# Side-chain substitutions in a minibinder against a Streptomyces homeodomain-like protein

The target was a homeodomain-like domain-containing protein from Streptomyces, possibly a single domain of it. The site comprised a helical stretch near its N-terminus and a loop later in the chain.

Target sequence: MNTPMDRARLVTWIATGRAREAREGAGWTRVRVAETCGVTLRTVYRWENEARVPRGAAAGRYYALLDRWINGPEMLLTDEKGTER

Starting binder, 67 residues: SEEEIEELLNELRALPPAGPEGESPAEDEITKRLIHVQLREALPPSVSDRDIAAIIARFFGEPPPPS

Helix 2 of the binder lay along the target helix (P4 to T16), with binder helix 1 near its beginning and helix 3 reaching the target loop (E50 to V53). Each design was made from, and compared with, the best so far, termed the template. All structures and binding outcomes were computed, with no affinity measurements behind them.

## 1. I5L, T31V and L39H

Together, I5L, T31V and L39H were predicted to be strongly deleterious. In the template, I5 (helix 1) packed against target M5, while T31 and L39 (helix 2) met target R7 and T12. The variant could not be placed reliably. Polar histidine may have been a poor replacement for leucine, but its effect was not isolated.

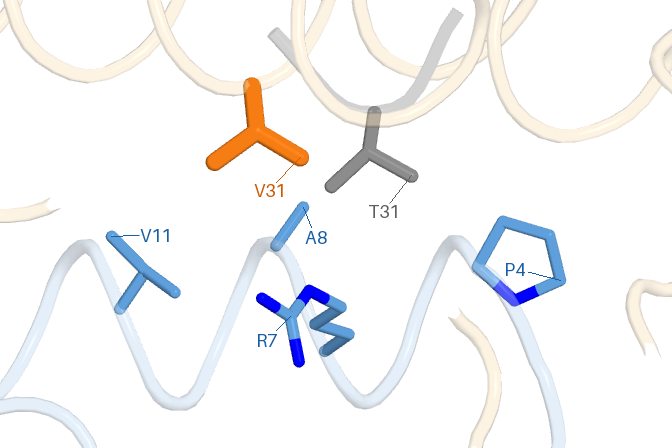
T31V near target P4, R7, A8 and V11, with the old side chain gray, the new one orange and target residues blue. In every panel, a dashed line is a polar contact in that particular model; some don't hold up in repeat predictions, and the text doesn't count them.

## 2. I5V, E23N and F59W

With I5V, E23N and F59W, the binder was far less likely to bind, by the model. Its position became uncertain. Asparagine lacks the charge through which loop residue E23 had paired with target R7. Tryptophan may have fitted poorly where F59 (helix 3) had nestled among target V11, I14, A15, A51, R52 and V53.

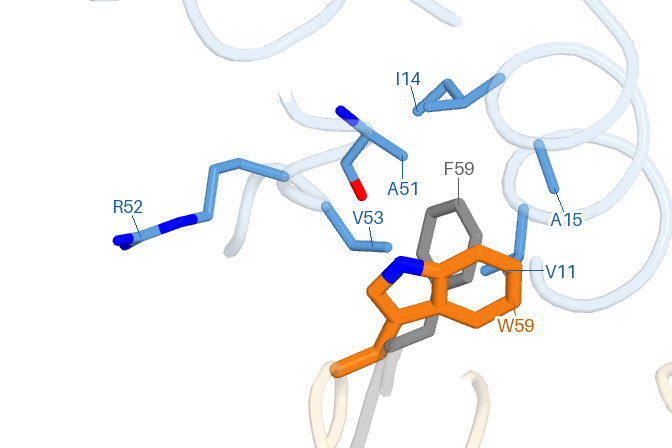
F59W with target V11, I14, A15 and A51 to V53.

## 3. I5W, A42G and F59L

The combination of I5W, A42G and F59L was predicted to be highly deleterious. No dependable complex emerged. A42 had only grazed target T16, but glycine could have destabilized helix 2. Leucine at 59 offered less surface than the ring, and tryptophan added bulk beside target M5; any of these might have contributed.

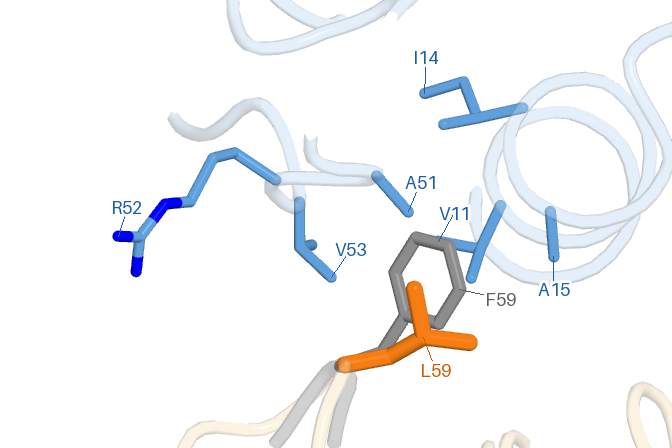
F59L beside target V11, I14, A15 and A51 to V53.

## 4. R58E and F59Y

R58E and F59Y, adjacent in helix 3, made binding much less likely, by the model. The arrangement of the chains was left unresolved. R58 had touched target A51 only lightly. Either its charge reversal or a hydroxyl in the largely nonpolar surroundings of F59 may have been responsible.

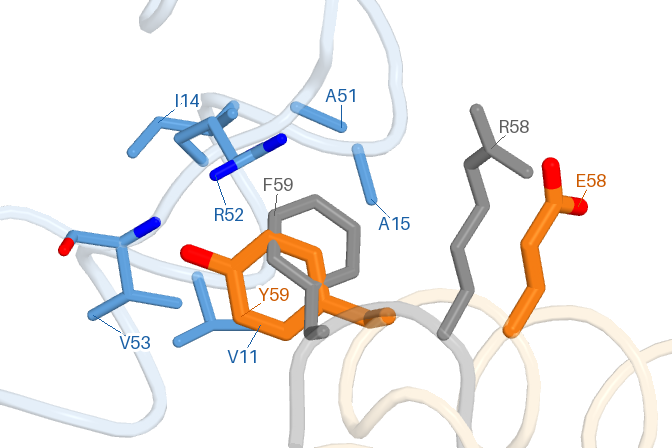
F59Y and R58E facing target V11, I14, A15 and A51 to V53.

## 5. T31F, L34D and L39N

Introducing T31F, L34D and L39N into helix 2 was predicted to be severely deleterious. The variant had no well-defined placement. L34 had covered target P4 and M5, and L39 target T12, so polar replacements plausibly weakened that packing, while a ring at 31 may have crowded target R7.

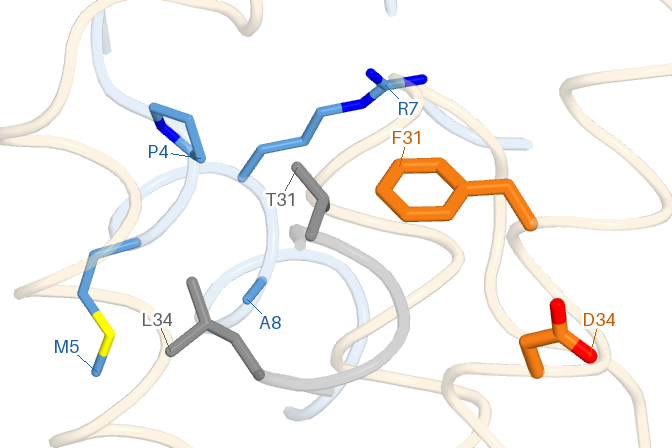
T31F and L34D, overlaid on the template pose, near target P4, M5, R7 and A8.

## 6. T31K, R58L and F59M

The design carrying T31K, R58L and F59M was far less likely to bind, by the model, and could not be positioned with confidence. Lysine at 31 may have been repelled by target R7. Methionine kept position 59 hydrophobic but exchanged a rigid ring for a flexible chain.

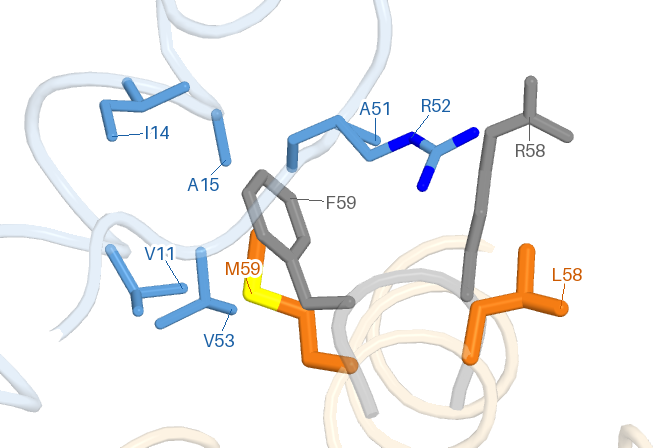
F59M and R58L, overlaid on the template pose, near target V11, I14, A15 and A51 to V53.

## 7. L34Y and I35R

L34Y with I35R was predicted to be strongly deleterious. No reliable binding geometry was found. I35 (helix 2) had rested on target A8 and V11, which offer no partner for a buried charge, and tyrosine may have been too broad against target P4 and M5.

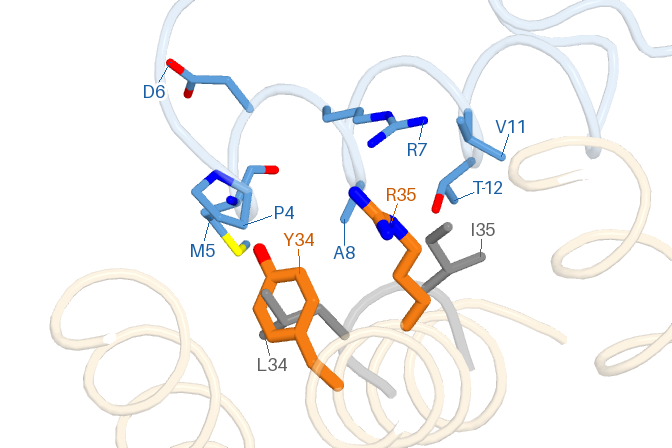
I35R and L34Y, overlaid on the template pose, along target P4 to A8, V11 and T12.

## 8. L34R and A42R

By the model, L34R and A42R left the binder much less likely to bind. Its placement was again uncertain. Since A42 had been peripheral, a charge where L34 had met target P4 and M5 was a plausible cause, although the two were not separated.

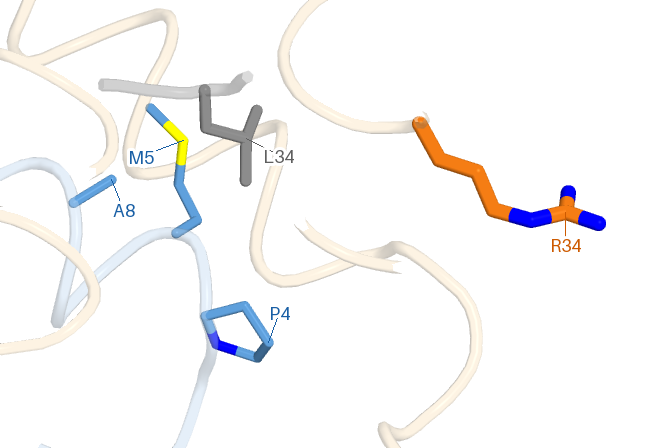
L34R, overlaid on the template pose, beside target P4, M5 and A8.

## 9. T31I, I55A and R58K

T31I, I55A and R58K were jointly predicted to be highly deleterious. The complex was poorly defined, and the former contacts explained little: I55 and R58 (helix 3) had merely brushed target A15 and A51. Loss of the threonine hydroxyl or of packing within the binder may have mattered.

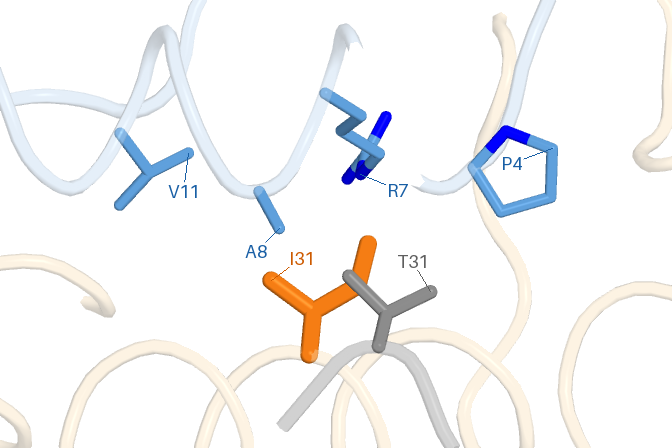
T31I near target P4, R7, A8 and V11.

## 10. E23Y

The single loop substitution E23Y was predicted to be neutral. Tyrosine packed against target R7 in place of the glutamate's salt bridge. That charge pair thus appeared replaceable, perhaps because an aromatic ring can also associate with arginine. The starting binder remained the template.

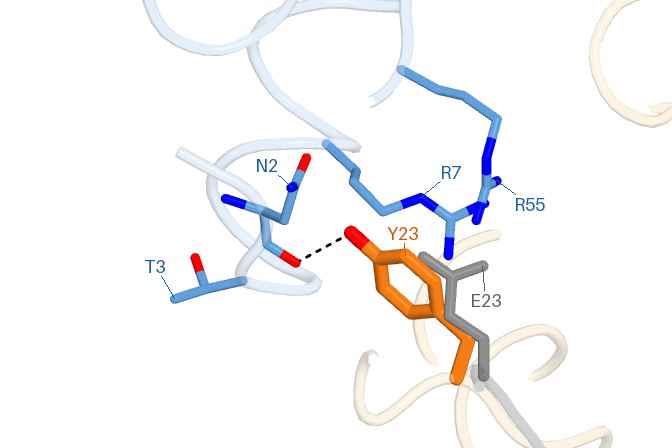
E23Y with target N2, T3, R7 and R55.

## 11. I35A

I35A alone was predicted to be beneficial. Alanine kept the contact with target A8 and gave up that with V11. Elsewhere, binder E27 (helix 2) gained packing against target P4, and F59 formed a backbone-to-backbone hydrogen bond with target V53. The smaller, helix-favoring residue probably let the binder seat more snugly. This design became the template.

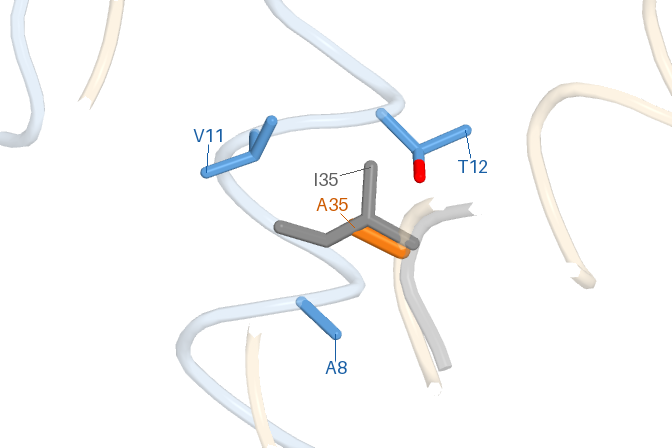
I35A opposite target A8, V11 and T12.

## 12. E27M, L34I and L39F

Combining E27M, L34I and L39F in helix 2 was predicted to be severely deleterious. The binder could no longer be placed reliably. These positions had met target P4, M5 and T12. All three replacements were hydrophobic, so branching at 34, bulk at 39 or the lost charge at 27 may have been the obstacle.

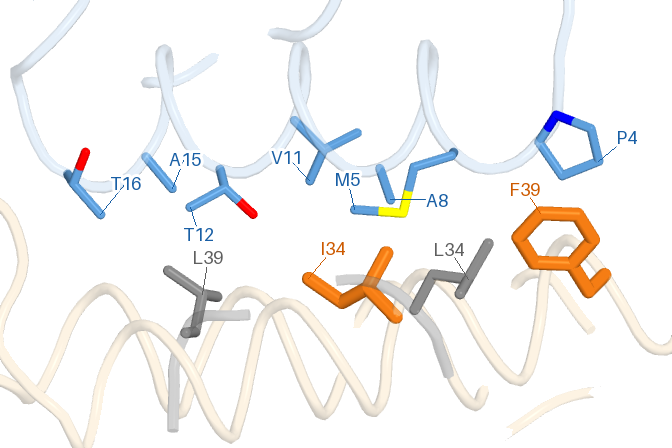
L34I and L39F along the target helix, including P4, M5, A8 and T12.

## 13. I5M, E7R and L9Q

With I5M, E7R and L9Q in helix 1, the design was more likely to bind, by the model. Binder positions 5 and 9 only skimmed target M5 before and after, and position 7 made no persistent contact. Binder D28 (helix 2) lost a salt bridge to target R7. The contacts did not explain the gain. All three substitutions were carried forward.

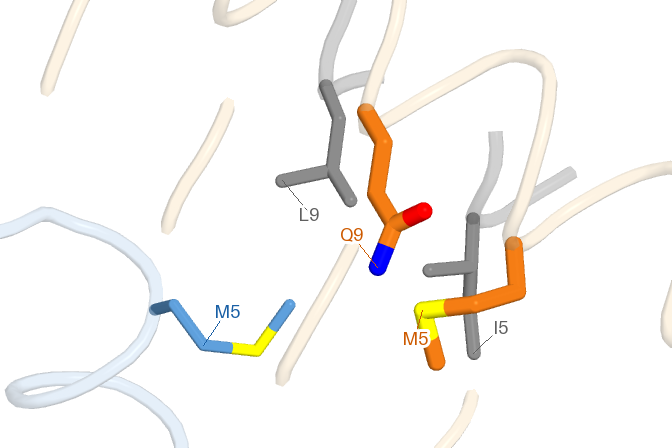
I5M and L9Q next to target M5.

## 14. Q9E and F59R

Q9E and F59R were predicted to be strongly deleterious. Glutamate lost the faint contact with target M5. Arginine kept the backbone hydrogen bond to target V53 and packed against V11, I14, A15 and A51, but not R52, while binder D28 regained its salt bridge to target R7. A charge in this mostly nonpolar pocket was the likelier, though unisolated, cause.

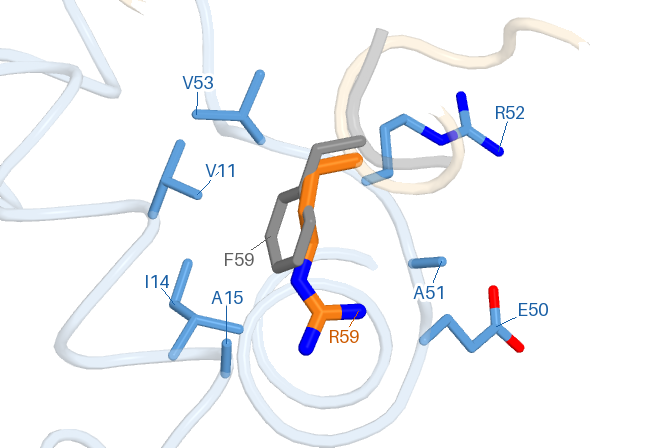
F59R among target V11, I14, A15 and E50 to V53.

## 15. L12K, E27L and D28G

L12K, E27L and D28G made the binder far less likely to bind, by the model. No trustworthy complex was obtained. L12 (helix 1) and E27 had packed against target P4, and E27 and D28 had formed salt bridges with target R7 and R55, respectively. Removing both acids while placing lysine beside the proline probably suited this patch poorly.

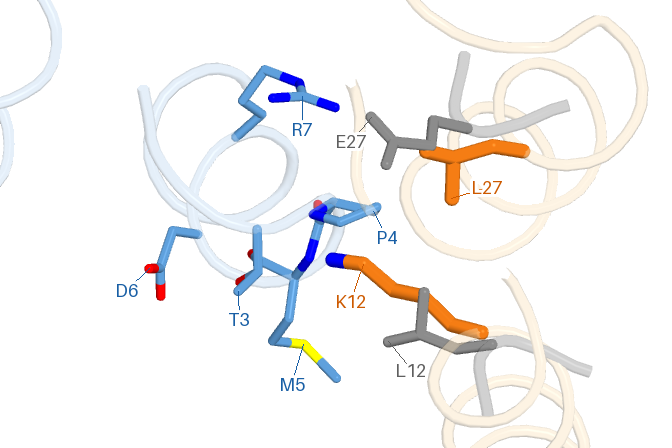
E27L and L12K, overlaid on the template pose, near target T3 to R7.

## 16. E2R, D28E and L34M

The set E2R, D28E and L34M was predicted to be beneficial. Methionine preserved the packing against target P4 and M5, and binder Q38 gained a hydrogen bond to the backbone of target R9. Position 2 (helix 1) stayed out of steady contact, and the salt bridges from binder positions 27 and 28 disappeared. Flexible, unbranched methionine may have fitted better, but could not be credited alone. This design became the template.

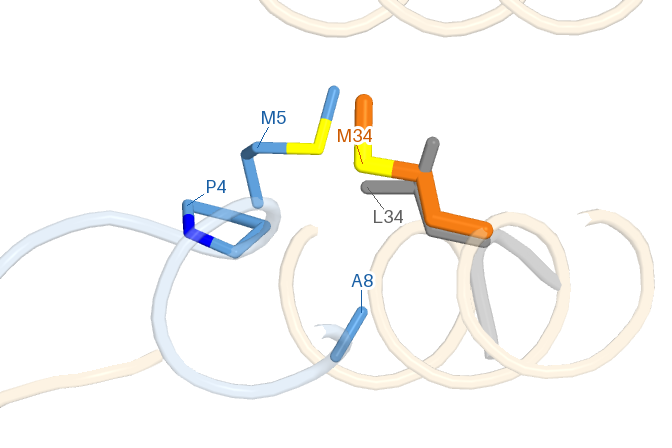
L34M against target P4, M5 and A8.

## 17. Q38L and S67Q

Binding was more likely, by the model, after Q38L and S67Q. Leucine in helix 2 kept the packing against target A8, R9 and T12 but gave up hydrogen bonds to T12 and the R9 backbone. Binder Q9 also lost contact with target M5. As C-terminal position 67 made no lasting contact, hydrophobic burial at 38 plausibly outweighed these losses. Both substitutions were retained.

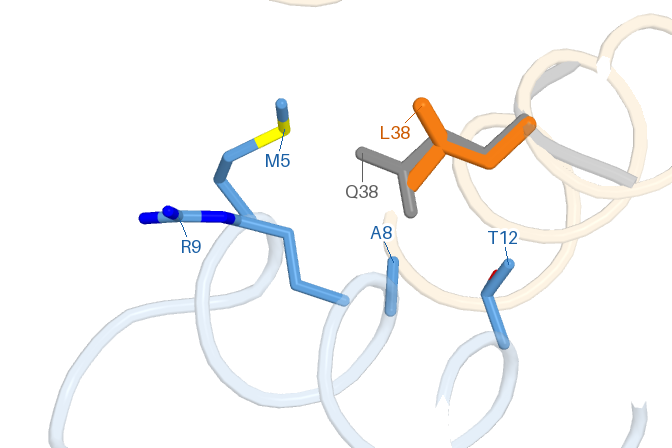
Q38L with target M5, A8, R9 and T12.

## 18. F59I

F59I alone was predicted to be deleterious. Isoleucine retained target V11, A15, A51 and V53, including the backbone hydrogen bond, but no longer reached I14 or R52. Binder A35 and F60 gained contact with target V11, whereas R58 and F60 lost target A51 and V53, respectively. The shorter side chain apparently underfilled the pocket.

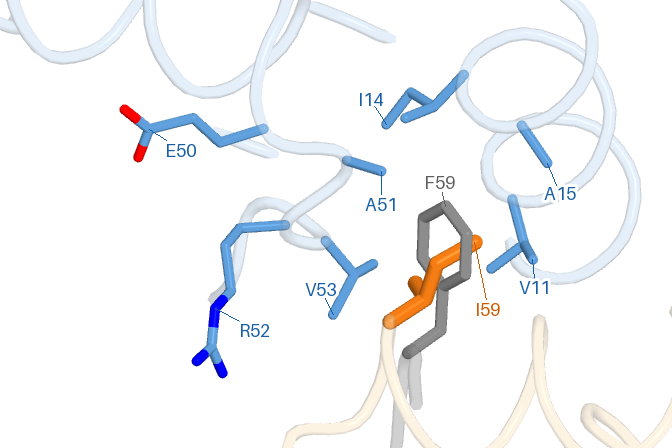
F59I among target V11, I14, A15 and E50 to V53.

## 19. E21D

E21D was predicted to be neutral. This loop position made no steady target contact as either residue, and its charge was conserved. The template was kept.

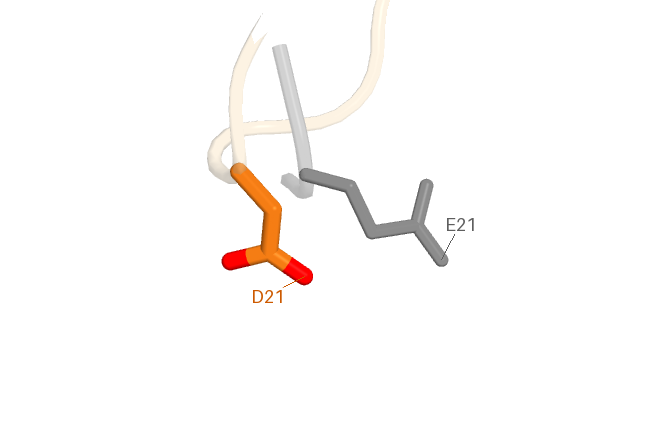
E21D, with no target residue near enough to be drawn.

## Final design and target preferences

Design 17 was the best overall, carrying E2R, I5M, E7R, L9Q, D28E, L34M, I35A, Q38L and S67Q. It was far more likely to bind than the starting binder, by the model, and its interface was confidently predicted.

Final sequence: SREEMERLQNELRALPPAGPEGESPAEEEITKRMAHVLLREALPPSVSDRDIAAIIARFFGEPPPPQ

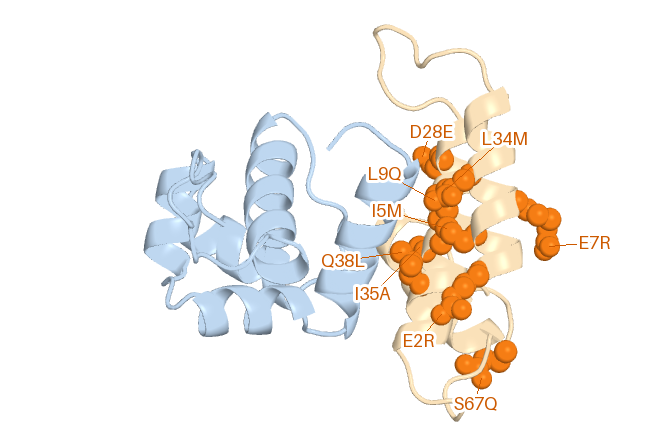
The final complex, with the target pale blue, the binder pale orange and side chains differing from the start as orange spheres.

The predictions favored phenylalanine at binder position 59, spanning the target helix and loop with its backbone bonded to target V53, flanked by R58 and F60. Every design replacing it fared worse, although only isoleucine was tested alone.

Along the target helix, they favored mostly nonpolar side chains matched to the space: L12 and M34 over target P4, a small A35 against A8, and L38 and L39 around T12. Binder T31 and E27 completed the packing near target P4. Target R7 accepted either glutamate or tyrosine at position 23, and individual salt bridges appeared dispensable.

The predictions argued against charges at positions 12, 34, 35 and 59, aromatic residues at 34, and replacing T31 or L39, though this evidence came from combined substitutions.